# Side-chain preferences of a nanobody against an immunity protein 63 domain

The target is an immunity protein 63 domain-containing protein from Eubacteriales.

Target sequence: MLDTRYYEGYEGEGEVKVWSEENGNEDGIVIWIGFFNTILEGCFSSEFQKNGIIECYFNQDGFYDEKWEMKYPHIVLEELKRFNEKLLDTRNEEIIKKSKEVVEQLVSFINMAVRNEKNIYVEYD

Starting nanobody, numbered sequentially along the chain: QVQLVETGGGLVQPGGSLRLSCAASGFDFSKSVMGWARQVPGKGLEWVSYIYSETTQAYQDSVKGRFTISRDNAKSTVYLQMNSLKPEDTAVYYCATMTSFSSSERPITSWGQGTQVTVSS

Here is the predicted structure of the unmutated complex.
Amino acid sequence: MLDTRYYEGYEGEGEVKVWSEENGNEDGIVIWIGFFNTILEGCFSSEFQKNGIIECYFNQDGFYDEKWEMKYPHIVLEELKRFNEKLLDTRNEEIIKKSKEVVEQLVSFINMAVRNEKNIYVEYD
Amino acid sequence: QVQLVETGGGLVQPGGSLRLSCAASGFDFSKSVMGWARQVPGKGLEWVSYIYSETTQAYQDSVKGRFTISRDNAKSTVYLQMNSLKPEDTAVYYCATMTSFSSSERPITSWGQGTQVTVSS
Repeated sequence: MLDTRYYEGYEGEGEVKVWSEENGNEDGIVIWIGFFNTILEGCFSSEFQKNGIIECYFNQDGFYDEKWEMKYPHIVLEELKRFNEKLLDTRNEEIIKKSKEVVEQLVSFINMAVRNEKNIYVEYD
Repeated sequence: QVQLVETGGGLVQPGGSLRLSCAASGFDFSKSVMGWARQVPGKGLEWVSYIYSETTQAYQDSVKGRFTISRDNAKSTVYLQMNSLKPEDTAVYYCATMTSFSSSERPITSWGQGTQVTVSS
């Protein structure tokens, strides 16, 4: 089942899906591109993470051409744990609040997918 | 319309220093993530450093403590100061910019033409 709460109200704009598959069913989170970009902005740090989500986002122009397989989910979890709202350019409290919620939901989803030995994918739509 | 022009490459002995500059135009420089990547002969492209703000810069492990990225928003220029150069730093170095993360658009990465850095005795 796909959680679409973080895309509702943004239909027609870009979205990022973080998902896994079991028996032909998709589980994951659909995220408005604005929240996703805000999350990555807040996750910048002096610790460069090879094979992390930020590096791959830059290398693949936002996952435009094809889905990205998250081969090292523990790296992505470390990146997400660094989220710091003080790094954000925006002063919009609702965007900040929703972005923090999305970070929490992504961490929970990734942890569950890893425990269940599922492959995790990221895709721009 | 985005234009990135790298300068400052050259031939240097191990232990030497170089400073790369990248002059940028055609976009809102002050709100962009700027970075440097390099293509080592026989290998793919790898990120070296990027800079988001005065307080947020990142470096790959192999260059930490030796390289420093900085930016001058008034001159729309990003720099890479490279100290204690090693033969493995030999590469074509590319300046890059990405669409601001405050955008609700997908990012587009734009690249310069590259500048050759050769570290050889």

All structures and binding outcomes described here are computational predictions, not measurements.

## CDR2 and the target surface around Phe48

The first candidate, p.Tyr59Leu in CDR2, leaves predicted binding essentially unchanged. Tyrosine only grazes target Ser46 and Phe48, and leucine grazes Phe48 alone, which suggests a peripheral position. Elsewhere, binder Thr56 gains contact with target Ser45, while binder Lys64 loses its salt bridge to target Glu47. The starting sequence is retained.

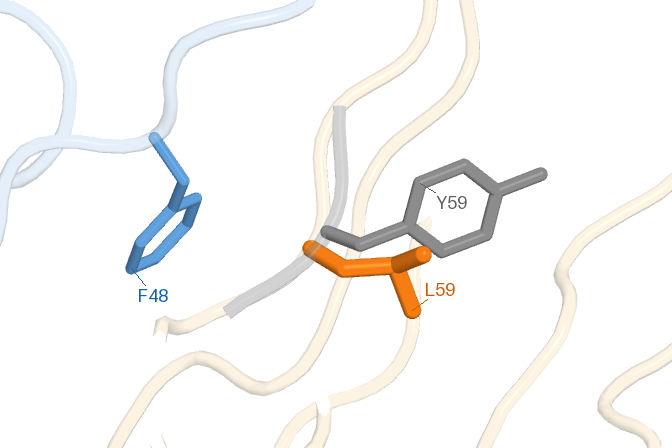
The p.Tyr59Leu site beside target Phe48, with the old side chain in gray, the new one in orange and target residues in blue. The close-ups each come from a single predicted structure, whose polar contacts are dashed; only those that persist from model to model count as bonds in the text.

The CDR2 mutation p.Tyr50Val is predicted to impair binding. The original ring lies against target Phe44, Phe48 and Phe58, whereas the valine variant cannot be placed reliably on the target. A short, branched side chain probably cannot span this aromatic patch, despite being hydrophobic.

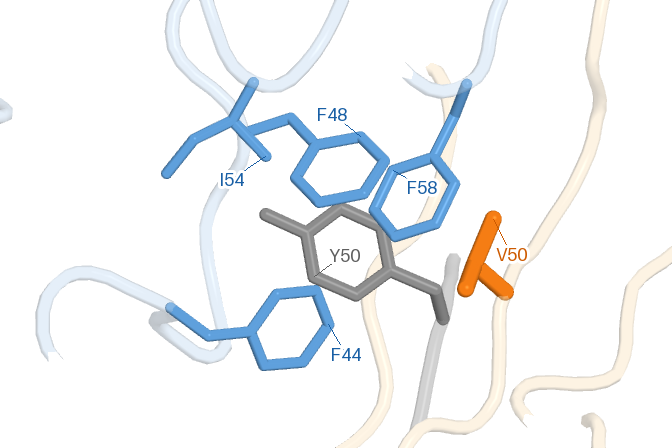
The p.Tyr50Val site with target Phe44, Phe48, Ile54 and Phe58.

In the same loop, p.Ala58Leu comes out behind in the prediction. Alanine fits against target loop residues Ser46 and Phe48, where there may be little room for more than a methyl group. Crowding remains an inference, because the variant's binding geometry is uncertain.

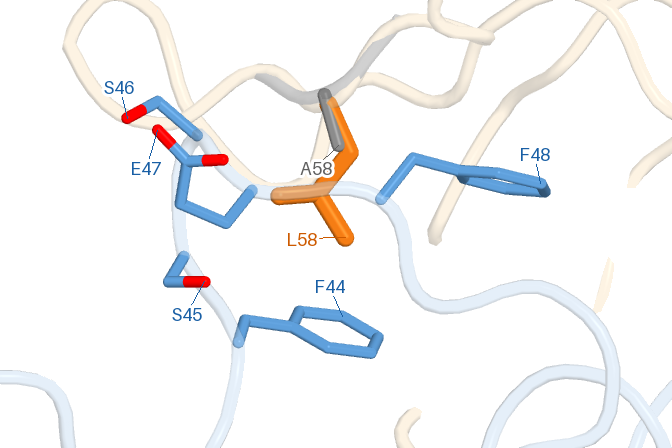
The p.Ala58Leu variant laid onto the earlier design's pose, beside target residues Phe44 to Phe48.

## CDR3 and the target's aromatic residues

In CDR3, p.Arg106Tyr gives a predicted loss. Arginine rests against target Tyr64, and no dependable complex emerges with tyrosine in its place. A long, flexible, cationic side chain may suit that ring better than a second rigid aromatic does.

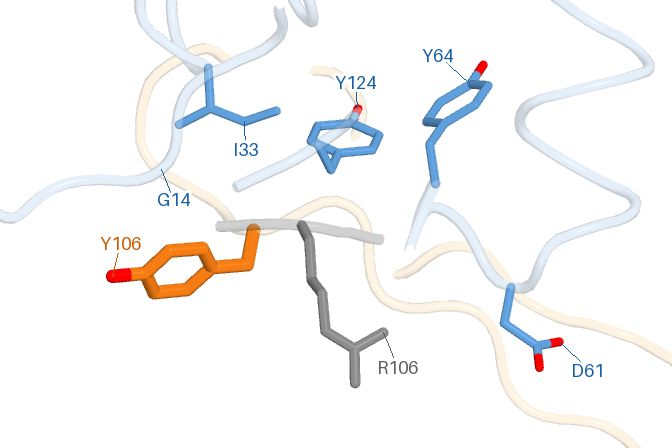
The p.Arg106Tyr site with target residues including Asp61, Tyr64 and Tyr124.

With p.Phe101Val, also in CDR3, the modelled interaction gets stronger. Phenylalanine touches target Leu40, Glu41, Phe44, Tyr57 and Phe58, of which valine keeps Glu41 and Phe44. Binder Thr56 also shifts from target Phe44 to Ser45, and binder Tyr50 loses target Phe58. The reduced contact does not itself explain the gain, although a compact residue may fit with less strain. This candidate becomes the best design so far.

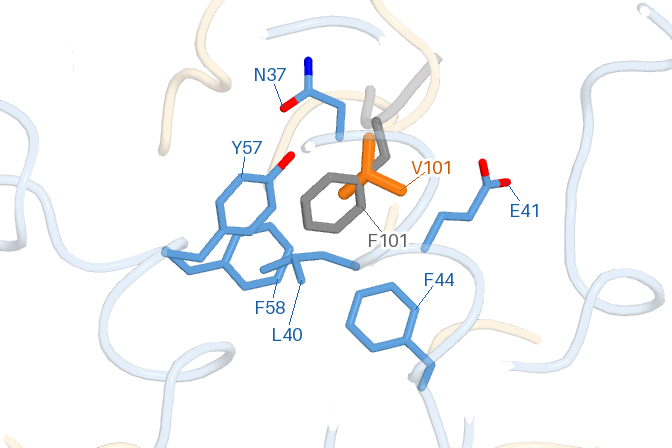
The p.Phe101Val site among target Asn37, Leu40, Glu41, Phe44, Tyr57 and Phe58.

## The rim and centre of the CDR2 contact

Adding p.Ser53Lys in CDR2 is predicted to improve binding, and the mutation is carried forward. Serine has no lasting partner, whereas lysine donates a hydrogen bond to the backbone of target Leu87. Its length plausibly extends the interface to a region that serine cannot reach. Binder Tyr50 also regains target Phe58.

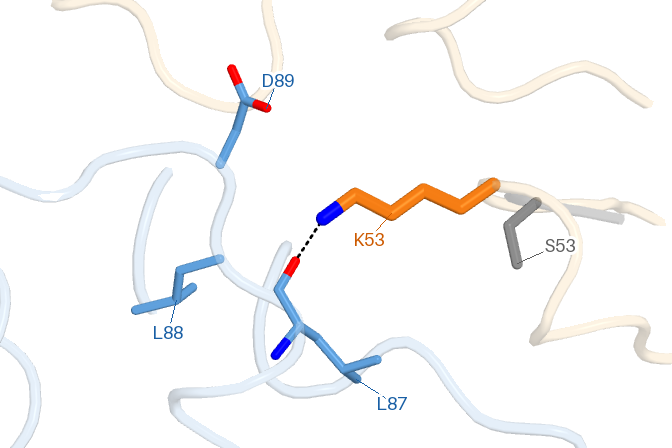
The p.Ser53Lys site beside target Leu87, Leu88 and Asp89.

The candidate p.Tyr50Thr falls far behind in the prediction. In the best design so far, the tyrosine contacts target Phe44, Phe48 and Phe58 and hydrogen-bonds to the backbone of target Ser45. The threonine variant has no well-defined placement. Threonine retains a hydroxyl but, like valine, probably lacks the necessary reach and flat surface.

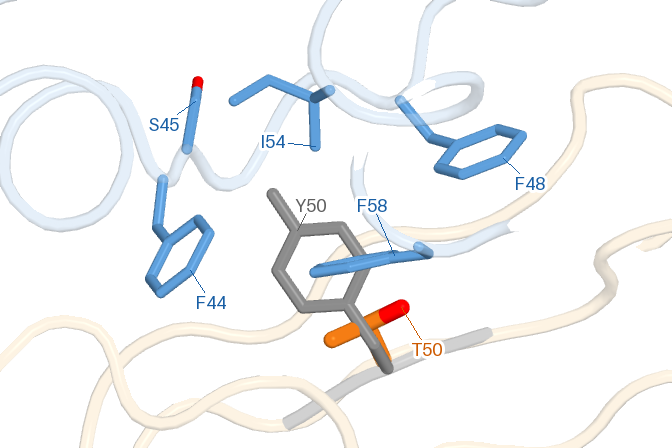
The p.Tyr50Thr variant laid onto the earlier design's pose, with target Phe44, Ser45, Phe48, Ile54 and Phe58.

## Around target Tyr57 and Phe58

The paired mutations p.Tyr59Phe/p.Met98Val, in CDR2 and CDR3 respectively, yield a predicted gain, and both are kept. Binder residue 59 still only brushes target Ser46 and Phe48. At binder position 98, methionine contacts target Tyr57 and Phe58, while valine keeps Phe58 alone. Binder Lys53 exchanges its bond to target Leu87 for a salt bridge with target Glu41, binder Thr109 meets target Gln60, and binder Val101 loses target Glu41. Neither mutation is tested alone, so the gain belongs to the pair.

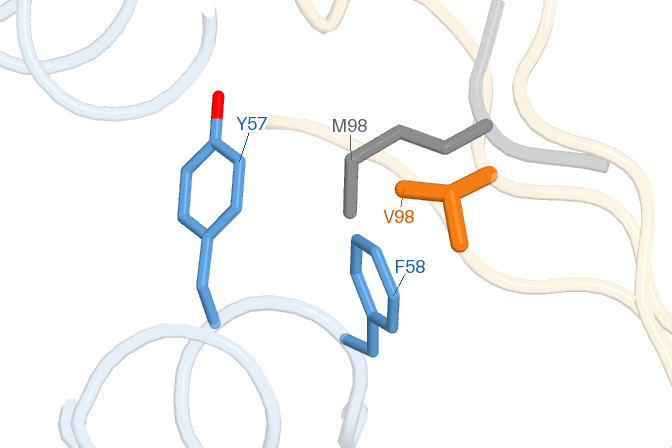
The p.Met98Val site beside target Tyr57 and Phe58.

On this background, p.Val101His makes the modelled interaction much weaker. Valine now lies against target Phe44 and Tyr57, with a hydrogen bond from its backbone to the latter. Histidine holds no stable contact, suggesting that a larger, polar ring is poorly suited to this site. Binder Lys53 also returns from target Glu41 to Leu87, and binder Gln60 meets target Phe48.

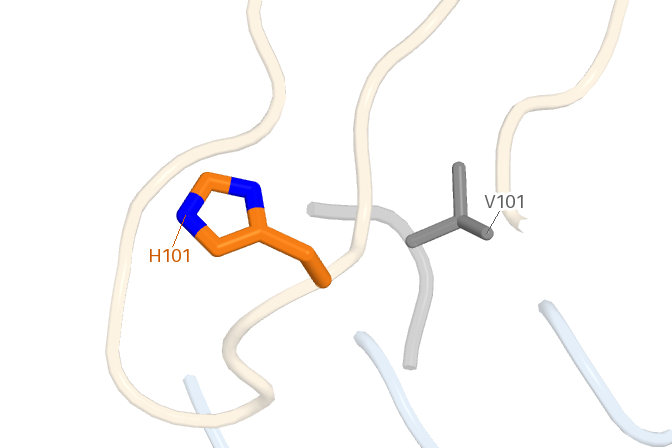
The p.Val101His site, with the old binder laid onto the new pose and no target residue near enough to draw.

The mutation p.Val98Ser brings a large predicted loss. Serine still touches target Phe58, but a small polar group presumably covers that ring less well than valine's methyl groups. Binder Tyr50 loses the same ring, binder Thr109 loses target Gln60, and the salt bridge from binder Glu46 to target Lys50 disappears. New contacts elsewhere, including binder Val101 with target Glu41, evidently do not compensate.

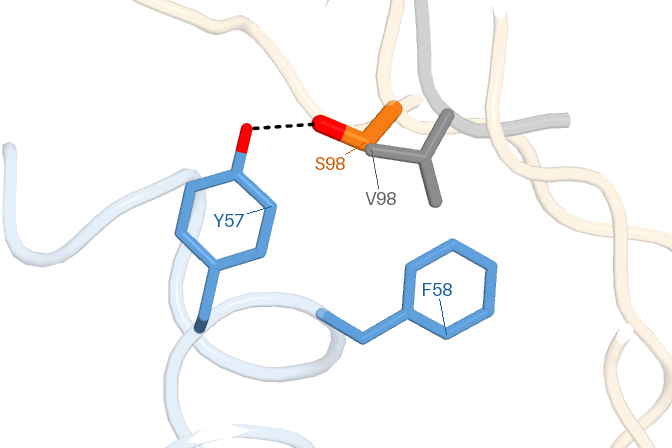
The p.Val98Ser site beside target Tyr57 and Phe58.

The candidate p.Val101Trp is predicted to impair binding severely. Tryptophan reaches beyond valine's partners to touch target Leu40, Glu41, Phe44, Tyr57 and Phe58, just as the starting phenylalanine does. However, the hydrogen bond from this position's backbone to target Tyr57 is lost, as is that from binder Tyr50 to target Ser45. The bulky ring may displace its neighbours, so a wider footprint need not mean a better fit.

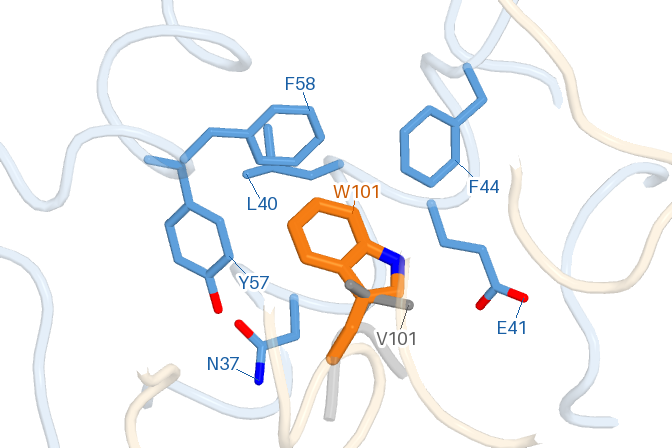
The p.Val101Trp site among target Asn37, Leu40, Glu41, Phe44, Tyr57 and Phe58.

## The C-terminal side of CDR3

With p.Pro107Val, the modelled interaction gets weaker. Proline nestles against target Asn37, Tyr57 and Tyr64, whereas valine retains only Tyr57. The proline ring probably supplies both a complementary surface and a backbone constraint that helps shape the loop.

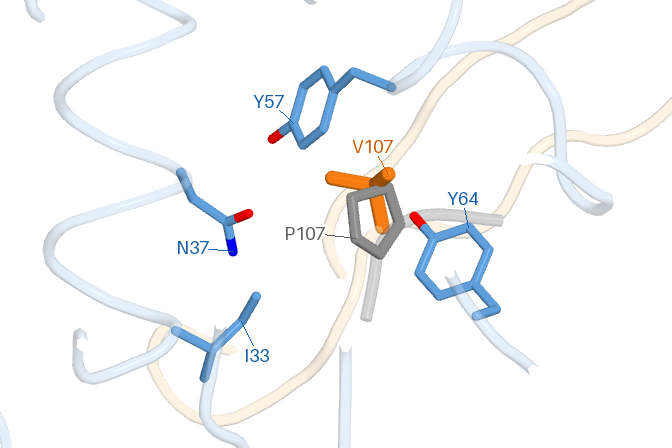
The p.Pro107Val site with target Ile33, Asn37, Tyr57 and Tyr64.

Further along CDR3, p.Ser110Arg comes out behind in the prediction. Serine makes marginal contact with target Gln60, and arginine finds no consistent partner. The salt bridge between binder Glu46 and target Lys50 is also lost, but the local contacts offer no clear explanation.

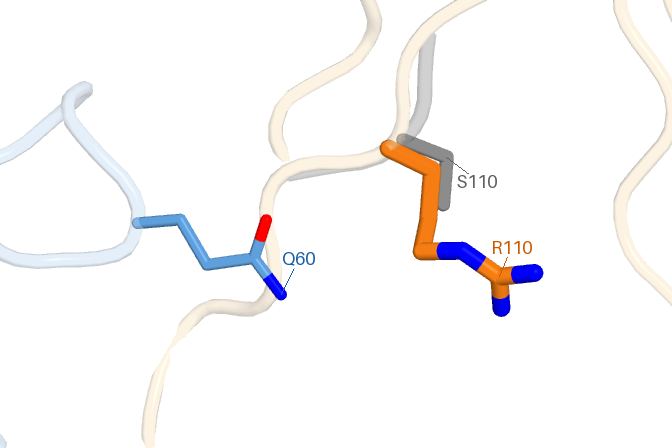
The p.Ser110Arg site beside target Gln60.

## CDR2 and CDR3 along target Asn37 to Phe44

The CDR2 mutation p.Tyr52Asn produces a large predicted loss. Tyrosine hydrogen-bonds to target Glu41 while lying against both that residue and target Phe44. With asparagine, the arrangement of the complex is uncertain. An amide can form hydrogen bonds, but is probably too short here and cannot replace the ring's surface.

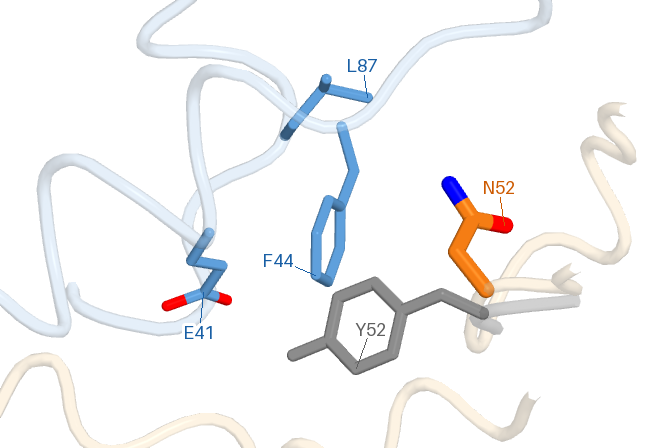
The p.Tyr52Asn site with target Glu41, Phe44 and Leu87.

In CDR3, p.Val101Gln comes out far behind in the prediction. Valine's contacts with target Phe44 and Tyr57 vanish, and glutamine forms no persistent replacements. Binder Tyr52 and Lys53 engage target Leu87, while the lysine's salt bridge to target Glu41 breaks. The resemblance to histidine suggests that this site disfavors polar side chains as well as bulk.

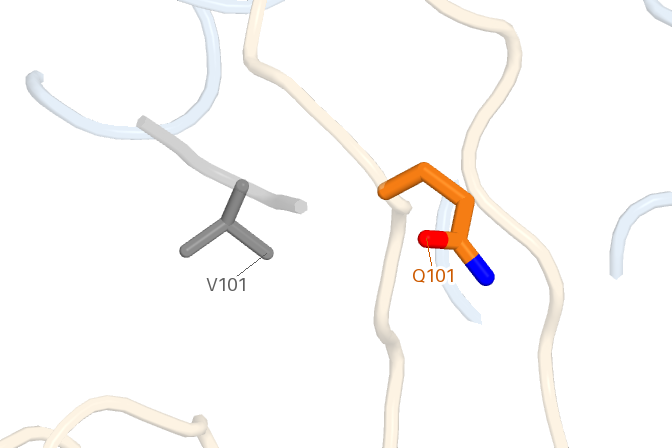
The p.Val101Gln site, with the old binder laid onto the new pose and no target residue within drawing distance.

Tested again, now alongside binder Phe59 and Val98, p.Tyr50Thr makes the modelled interaction much weaker. It removes the ring that meets target Phe44, Phe48 and Phe58 and the hydroxyl that reaches the target Ser45 backbone, and no trustworthy placement results. The dependence on tyrosine thus appears in both backgrounds.

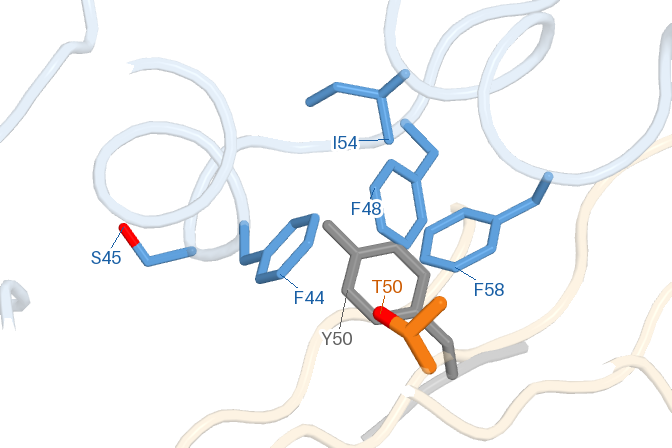
The p.Tyr50Thr site with target Phe44, Ser45, Phe48, Ile54 and Phe58.

The CDR3 mutation p.Ser100Gly is predicted to improve binding and is retained. Serine only skims target Asn37, whereas glycine hydrogen-bonds to it through the binder backbone. Glycine's conformational freedom may let the loop turn toward this partner. The gain comes despite binder Asp61 moving near target Glu47, a potentially repulsive pairing.

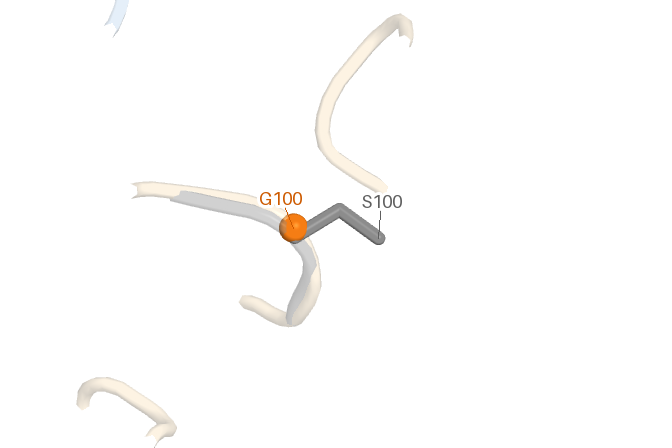
The p.Ser100Gly site, with no target residue close enough to be drawn.

## The interface as a whole

The best design overall carries p.Ser53Lys/p.Tyr59Phe/p.Met98Val/p.Ser100Gly/p.Phe101Val. It comes out far ahead of the start in the prediction, and its interface is modelled with confidence.

Final sequence: QVQLVETGGGLVQPGGSLRLSCAASGFDFSKSVMGWARQVPGKGLEWVSYIYKETTQAFQDSVKGRFTISRDNAKSTVYLQMNSLKPEDTAVYYCATVTGVSSSERPITSWGQGTQVTVSS

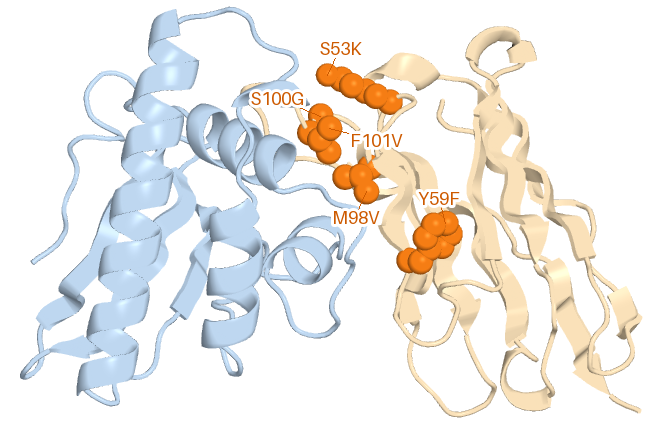
The whole final complex, with the target in pale blue, the binder in pale orange and side chains that differ from the start as orange spheres.

The predictions favor a binder that covers the target's Phe44, Phe48 and Phe58 and forms polar bonds around them. In CDR2, this means tyrosines at 50 and 52, each combining ring contact with a hydrogen bond, and a small residue at 58. Lysine suits binder position 53, where it ultimately forms salt bridges with target Glu41 and Asp89. Binder Val33 and Trp47 also cover the aromatic patch, although neither is varied.

In CDR3, the predictions favor a hydrophobic residue at 98, glycine at 100 and compact, nonpolar valine at 101. Binder Arg106 and Pro107 are preferred against target Tyr64, while the loop's backbone hydrogen-bonds to target Asn37. The changes to avoid, on this computed evidence, are shortening either CDR2 tyrosine at 50 or 52, enlarging Ala58, replacing Arg106 with tyrosine or Pro107 with valine, and introducing serine at 98, arginine at 110, or a bulky or polar side chain at 101.